The target is an SCP2 sterol-binding domain-containing protein from Bacillaceae.

Target sequence: MMNKAVNSFLMAVKEQGQLQPLLESADLRLSLITEEQTIQLVFKNGVASVTYGTEIEPTMYSICGDADDITRLLRGSERLRTLQKGGFLKVSAPLRMALLLESIFYLAKPDRALVS

Starting minibinder sequence: EGRRRSLERRFRRMEKLFRKVKDKENREIIEFLYESGKEMLSEGSEEAEEEAEAIIEMMKLYLN

Here is the predicted structure of the unmutated complex.
Amino acid sequence: MMNKAVNSFLMAVKEQGQLQPLLESADLRLSLITEEQTIQLVFKNGVASVTYGTEIEPTMYSICGDADDITRLLRGSERLRTLQKGGFLKVSAPLRMALLLESIFYLAKPDRALVS
Amino acid sequence: EGRRRSLERRFRRMEKLFRKVKDKENREIIEFLYESGKEMLSEGSEEAEEEAEAIIEMMKLYLN
């Protein structure tokens, strides 16, 4: 479930050129931490990618929560700050980075990317 | 206080500019950023004001 949401998110941002300015501003590595696993999203040079398993590196920024809530974030179903304020996600990042990440996650809308 | 008023004028200027953006997807992005910036200004702290400035810079990416 979460892995599928990650892949859909990555495809959505790759397909949406209008998000490129936000992606180029990110230049960061983010840990998504759940009860089952930790994965890392890497934003570099306007490209988003994912790292699994044994190649996890230390990061300054993380988002921690249940897999279902991380999935909602990746699908753009809820805003990051809404999930944070509700106590569903713990965000370890400066407010500036959290706002940038919120914009990317919310605006990617993987399900809506199928409509051209 | 003076910084807050300056930021409010900058947001009003940004609003006038993005109303002229015809591309629906870019307009949606800018409107999301605009509403986020207004939320930060309503908090009234100095930290929130600095973050509102960052949001203005993100909006500029879509106007130029």

All structures and binding effects described here are computed, not measured, and await experimental confirmation.

## Variant 1

Variant Leu63→Ala is predicted to be affinity-preserving. Binder position 63 lies in the C-terminal loop, where neither side chain makes a lasting contact with the target, so shortening it probably costs little. A new salt bridge from binder Glu57 to target Arg96 brings no evident benefit, and the starting design is retained.

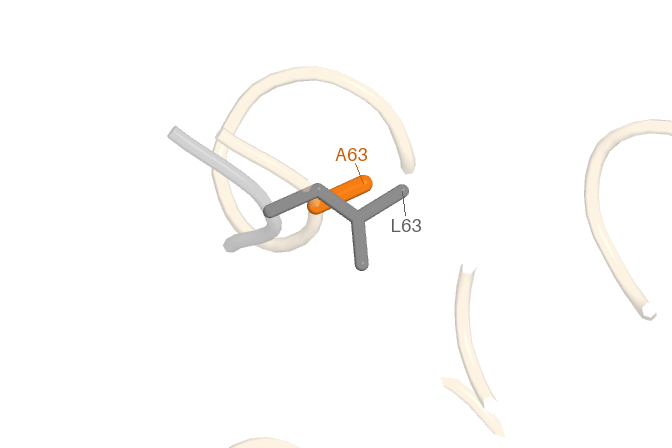
Leu63→Ala, with the old side chain in gray and the new in orange; target residues, blue in close-ups, are too distant to appear here. Throughout, dashed lines are the polar contacts of just the one model drawn; some don't hold up in repeat predictions, and the text doesn't count them.

## Variant 2

The Ser36→Lys/Glu39→Tyr/Leu61→Met/Tyr62→Glu variant's affinity is estimated to be far lower than that of the starting design. Beforehand, binder Ser36 grazes target Arg79 and binder Glu39 pairs with it, while binder Leu61 and Tyr62 together cover target Gln18, Pro21 and Leu22. The variant cannot be placed reliably and is discarded. Lysine beside an arginine and glutamate against a nonpolar patch are both plausible liabilities.

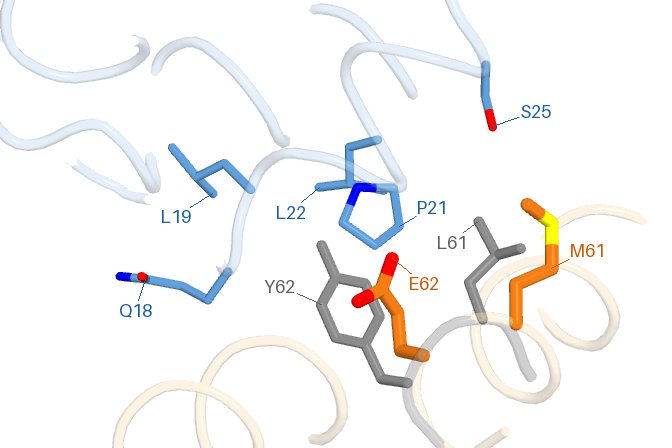
Tyr62→Glu/Leu61→Met, superposed on the earlier pose, with target Gln18, Leu19, Pro21, Leu22 and Ser25.

## Variant 3

The affinity prediction for Glu39→Pro shows no real departure from the starting design, which is kept. Proline removes a salt bridge between binder helix 2 and target Arg79, and binder Ile55 leaves target Leu99. Binder Ser36 gains a hydrogen bond to the same arginine, which may compensate.

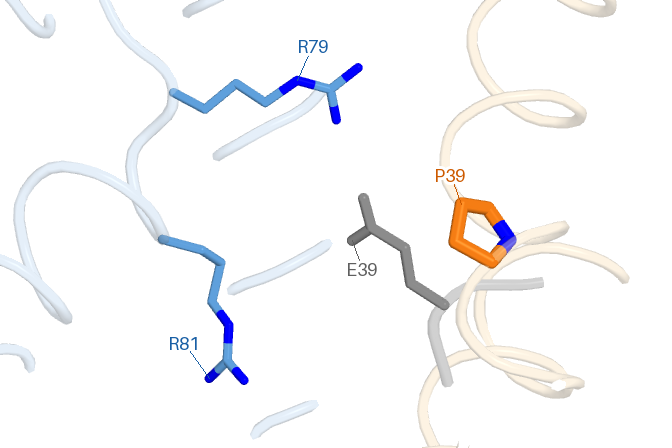
Glu39→Pro beside target Arg79 and Arg81.

## Variant 4

Carrying Phe18→Tyr, the binder is predicted to be essentially unchanged in binding. Neither ring at this helix 1 position engages the target, so the added hydroxyl appears to have no partner across the interface. The mutation is not retained.

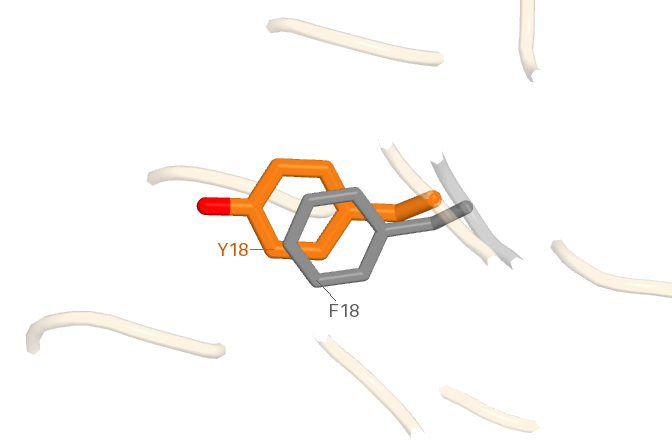
Phe18→Tyr, with no target residue near enough to draw.

## Variant 5

Judged against the starting design, the Ser36→Thr variant's modelled hold on the target is much firmer, and it becomes the best design so far. In binder helix 2, serine only brushes target Arg79, whereas threonine also lightly reaches target Leu99 and Glu102. Binder Ala54 and Ile55 lose their contacts with target Arg96 and Leu99. The added methyl may fill a small gap or orient the hydroxyl, but such faint contacts do not explain the size of the gain.

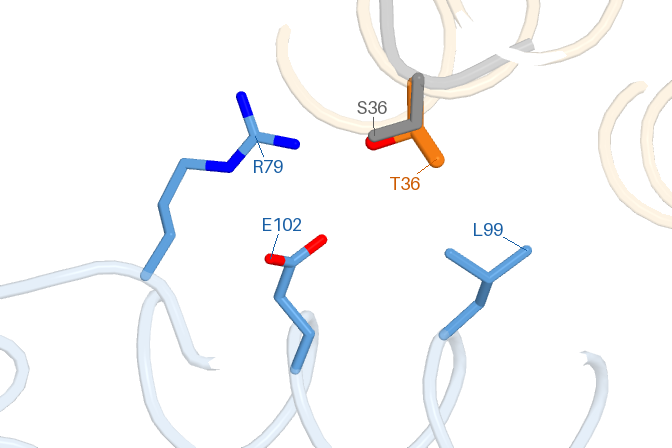
Ser36→Thr among target Arg79, Leu99 and Glu102.

## Variant 6

Introduced into the Thr36 binder, Ser6→Ala/Ile29→Val/Met40→Ile gives an improved predicted affinity, and all three mutations are carried forward. Binder position 6 is outside the interface. In helix 2, Val29 keeps target Gln18 and Leu107 but gives up Leu19, and Ile40 rests on target Leu99 as methionine did.

In binder helix 3, Ile55 and Met58 gain contact with target Leu99, while target Arg96 loses binder Glu51 and regains binder Ala54. More compact side chains may let the helices settle better on this nonpolar surface, although no single mutation can be credited.

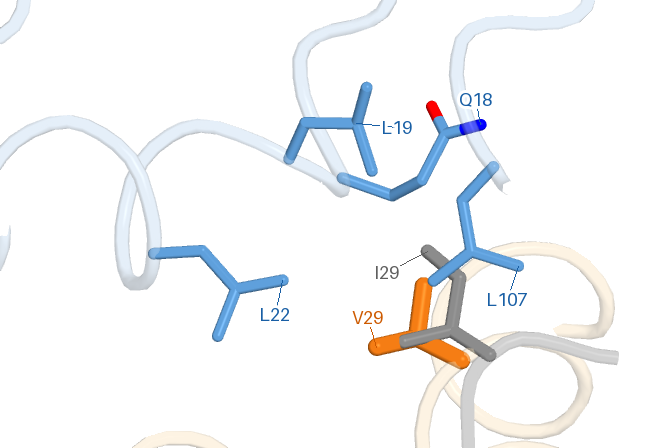
Ile29→Val with target Gln18, Leu19, Leu22 and Leu107.

## Variant 7

Variant Phe32→Leu/Glu51→Arg/Glu57→Gln is predicted to be strongly affinity-lowering and is dropped. In the best design so far, Phe32 of helix 2 lies against target Arg79, Glu102, Ser103, Tyr106 and Leu107. In helix 3, Glu51 meets target Leu95 and Leu99, and Glu57 skims target Arg96. No reliable pose emerges for the variant. Losing the broad aromatic ring, or adding positive charge near the target's arginines, could be responsible.

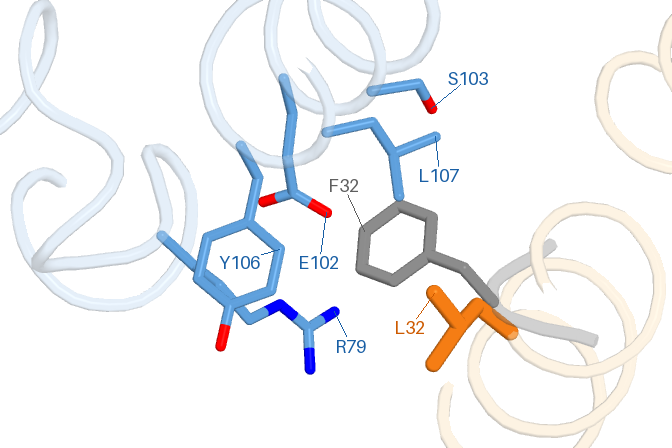
Phe32→Leu, superposed on the earlier pose, with target Arg79, Glu102, Ser103, Tyr106 and Leu107.

## Variant 8

The Arg3→Phe/Glu8→Arg/Lys22→Ile/Met58→Ile variant's affinity is estimated to be higher than that of the best design so far, which it replaces. Only position 58, in binder helix 3, contacts the target: isoleucine keeps target Leu99 and Leu100 but no longer reaches Leu22.

Binder Glu28 gains a hydrogen bond to target Gln18, contact with Leu107 and a salt bridge to Lys109, while binder Glu25 and Tyr62 stop resting against that glutamine. A small reseating of the binder may underlie the gain, but the four contributions are unresolved.

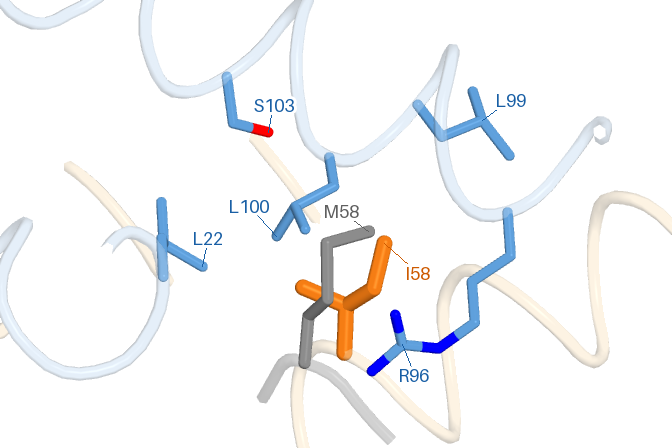
Met58→Ile with target Leu22, Arg96, Leu99, Leu100 and Ser103.

## Variant 9

The affinity prediction for Ala54→Leu is a decline from the best design so far, so alanine stays. In binder helix 3, alanine contacts only target Arg96, and leucine adds target Leu95 and Leu99. However, binder Glu28 and Val29 lose their hydrogen bonds to target Gln18, and the salt bridge to target Lys109 breaks. The extra bulk may lever the binder away from the other end of the site.

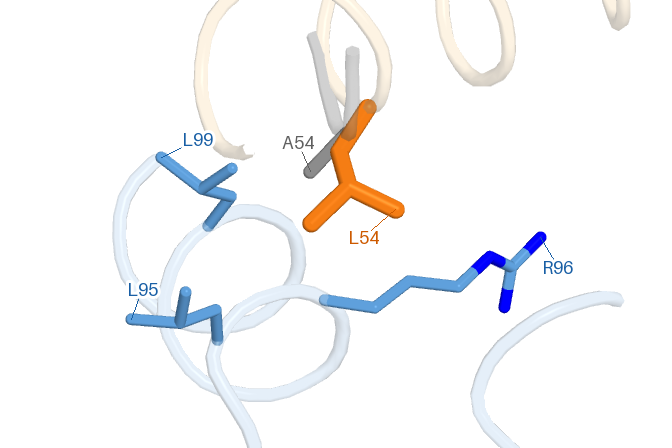
Ala54→Leu against target Leu95, Arg96 and Leu99.

## Variant 10

Carrying Leu33→Met/Ile40→Glu/Ile58→Leu/Leu61→Ile, the binder is predicted to be severely impaired relative to the best design so far, and the set is rejected. Binder Met33 gains target Leu22 and binder Leu58 keeps isoleucine's partners, but binder Ile61 holds only target Pro21, losing Leu22 and Ser25.

Binder position 40 trades packing against target Arg81 and Leu99 for a salt bridge to target Lys85, while binder Glu43 loses its bridges to both basic residues. A charge at the edge of the leucine patch and the shorter reach at position 61 are possible causes.

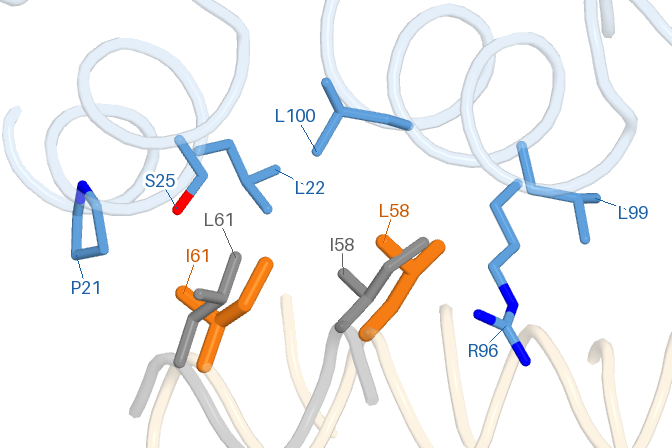
Leu61→Ile/Ile58→Leu with target Pro21, Leu22, Ser25, Arg96, Leu99 and Leu100.

## Variant 11

Judged against the best design so far, the Leu17→Trp variant's modelled hold is much looser, and leucine is kept. Leu17, in binder helix 1, has no stable target contact, whereas tryptophan meets target Leu22, Leu99 and Leu100 in a shifted pose. Binder Glu15, Lys20 and Val21 also gain contacts, but binder Val29 loses target Gln18 and Leu107. The large indole seems to favor a different, poorer docking arrangement.

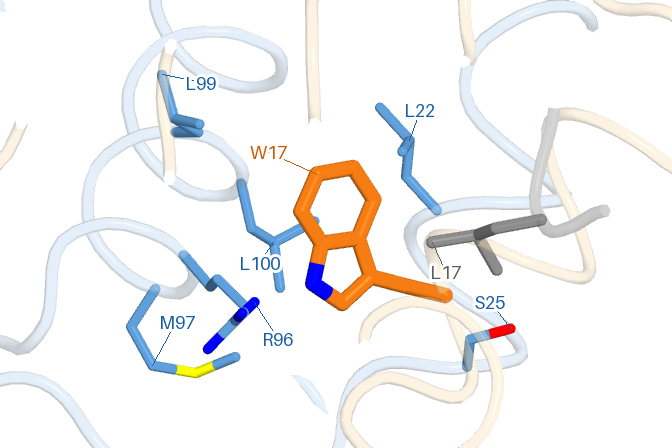
Leu17→Trp, with the old binder superposed on the new pose, near target Leu22, Ser25, Arg96, Met97, Leu99 and Leu100.

## Variant 12

Introduced into the best design so far, Arg4→Glu leaves the computed affinity about the same and is not adopted. Neither residue at this helix 1 position engages the target, which probably explains why the charge reversal is tolerated.

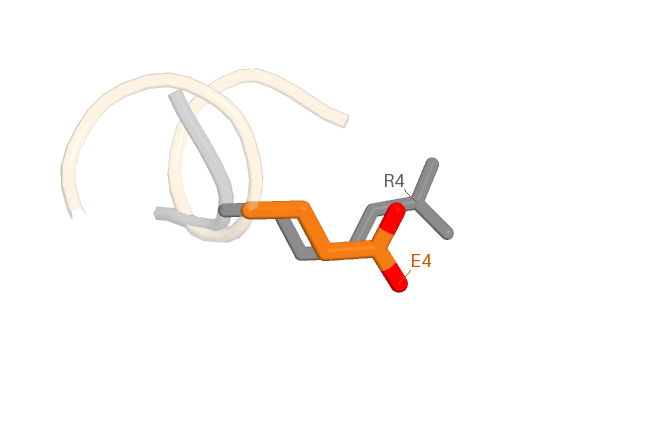
Arg4→Glu, with no target residue within drawing range.

## Variant 13

Variant Glu25→Leu/Asn26→Tyr/Glu43→Tyr/Tyr62→Met is predicted to be sharply affinity-lowering and is set aside. Binder loop positions 25 and 26, which only grazed target Gln18, now lie against target Lys109 and against target Gln18 and Leu107, respectively.

Meanwhile, binder position 43 loses its salt bridges to target Arg81 and Lys85. Binder Met62 keeps target Leu22 but lacks tyrosine's contact with target Pro21 and its hydrogen bond to the Gln18 backbone. Binder Glu28 also loses its partners. The new packing apparently cannot replace these largely polar anchors.

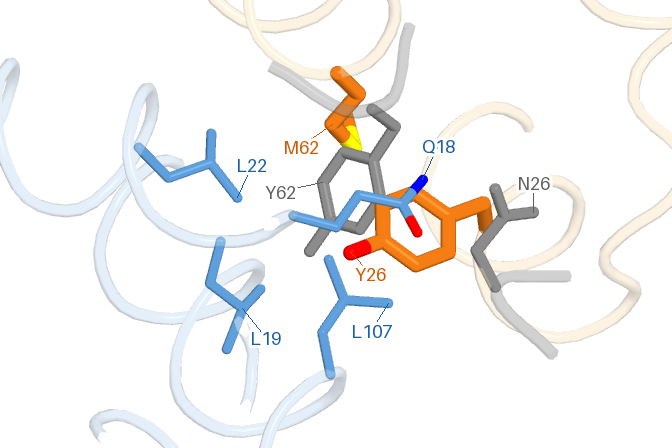
Tyr62→Met/Asn26→Tyr, with the old binder superposed on the new pose, near target Gln18, Leu19, Leu22 and Leu107.

## Variant 14

The Glu25→Gly/Asn26→Asp/Glu51→Gln/Lys60→Glu variant's affinity is estimated to be far below that of the best design so far, which stands. Binder Glu51 pairs with target Arg81 and lies along target Leu95 and Leu99, and glutamine keeps none of this. The binder's loop residues 25 and 26 leave target Gln18 and its Glu28 disengages, while position 60 makes no contact either way. Neutralizing position 51 may matter, as may a more flexible loop.

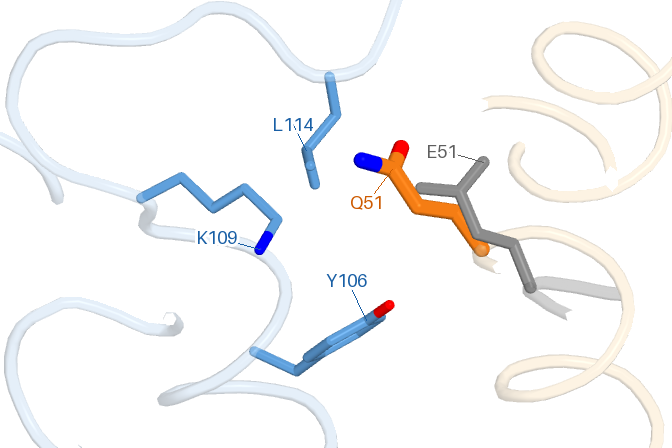
Glu51→Gln, with the old binder superposed on the new pose, near target Tyr106, Lys109 and Leu114.

## Variant 15

The affinity prediction for Leu17→Trp/Lys20→Leu/Glu25→Ala is a steep decline from the best design so far, and none of the mutations is kept. Of the original binder residues, only Glu25 even brushes the target, at Gln18, and the variant has no dependable pose. Trp17 is the likeliest cause, since it produces a large predicted loss alone in variant 11.

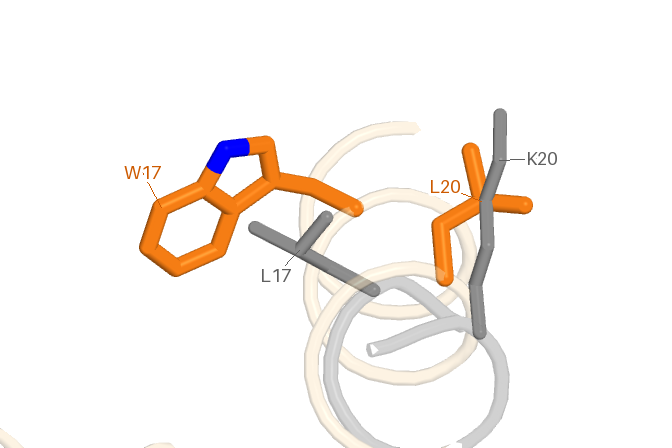
Leu17→Trp/Lys20→Leu, superposed on the earlier pose, with no target residue close enough to show.

## Variant 16

Carrying Tyr34→Phe/Lys38→Ile/Glu46→Pro, the binder is expected to bind less well than the best design so far, so the set is dropped. These positions, in helix 2 and the following loop, have no persistent target contact before or after. The contacts therefore do not explain the decline, which might arise within the binder's own fold.

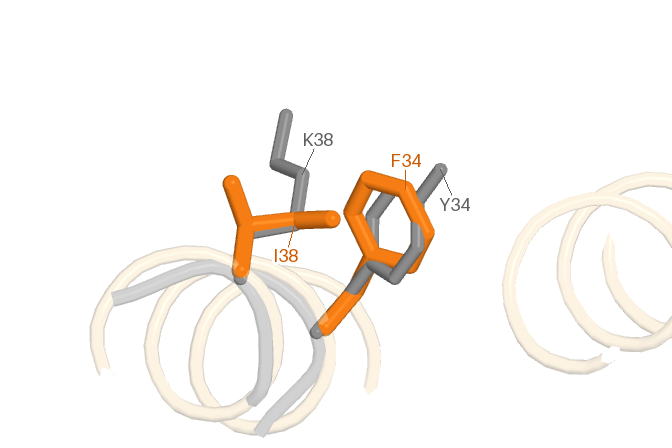
Tyr34→Phe/Lys38→Ile, with no target residue near enough to draw.

## Variant 17

Judged against the best design so far, the Glu25→Asp variant's modelled hold is neither appreciably firmer nor looser. Both acids in this binder loop merely skim target Gln18, so side-chain length seems to matter little. Glutamate is retained.

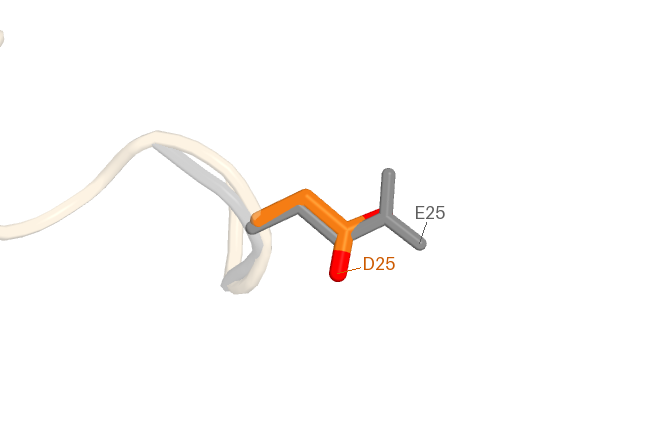
Glu25→Asp, with no target residue within drawing range.

## Final design and target preferences

The best design overall is variant 8, predicted to bind far better than the start. It carries Arg3→Phe/Ser6→Ala/Glu8→Arg/Lys22→Ile/Ile29→Val/Ser36→Thr/Met40→Ile/Met58→Ile.

Final sequence: EGFRRALRRRFRRMEKLFRKVIDKENREVIEFLYETGKEILSEGSEEAEEEAEAIIEIMKLYLN

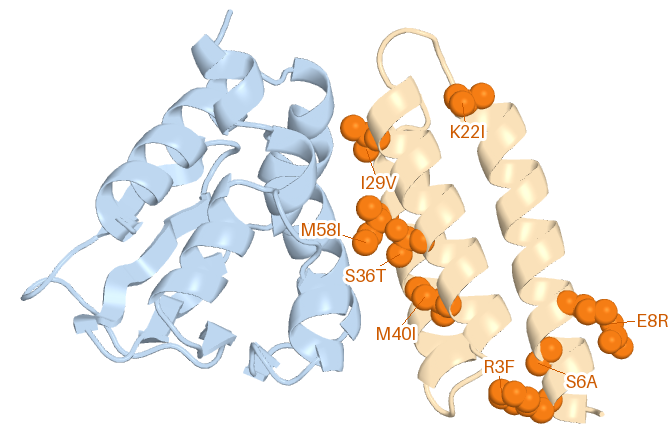
The final complex, with the target in pale blue, the binder in pale orange and side chains that differ from the start as orange spheres.

The predictions favor a binder that lays helices 2 and 3 across the target's leucine-rich surface. Binder Phe32 supplies an aromatic ring against target Tyr106 and Leu107, and compact aliphatic residues at binder positions 29, 40, 55 and 58 cover target Leu99, Leu100 and Leu107. Binder Leu61 and Tyr62 cover target Pro21 and Leu22, with the tyrosine also bonding to the target's Gln18 backbone. Threonine at binder position 36, hydrogen-bonded to target Arg79 in the final model, is the only gain traced to one mutation. Most other preferences are inferred from contacts and combined mutations.

Around this center, the models favor acidic side chains: binder Glu28 for target Lys109, and binder Glu43 and Glu51 for the basic patch at target Arg81 and Lys85. Binder Glu39 also forms salt bridges, but is dispensable in the starting design. The predictions argue against extra bulk at binder positions 17 and 54, even when it adds contacts. More tentatively, they argue against charge at positions 36, 40 and 62, and against losing the ring at 32 or the acids at 43 and 51.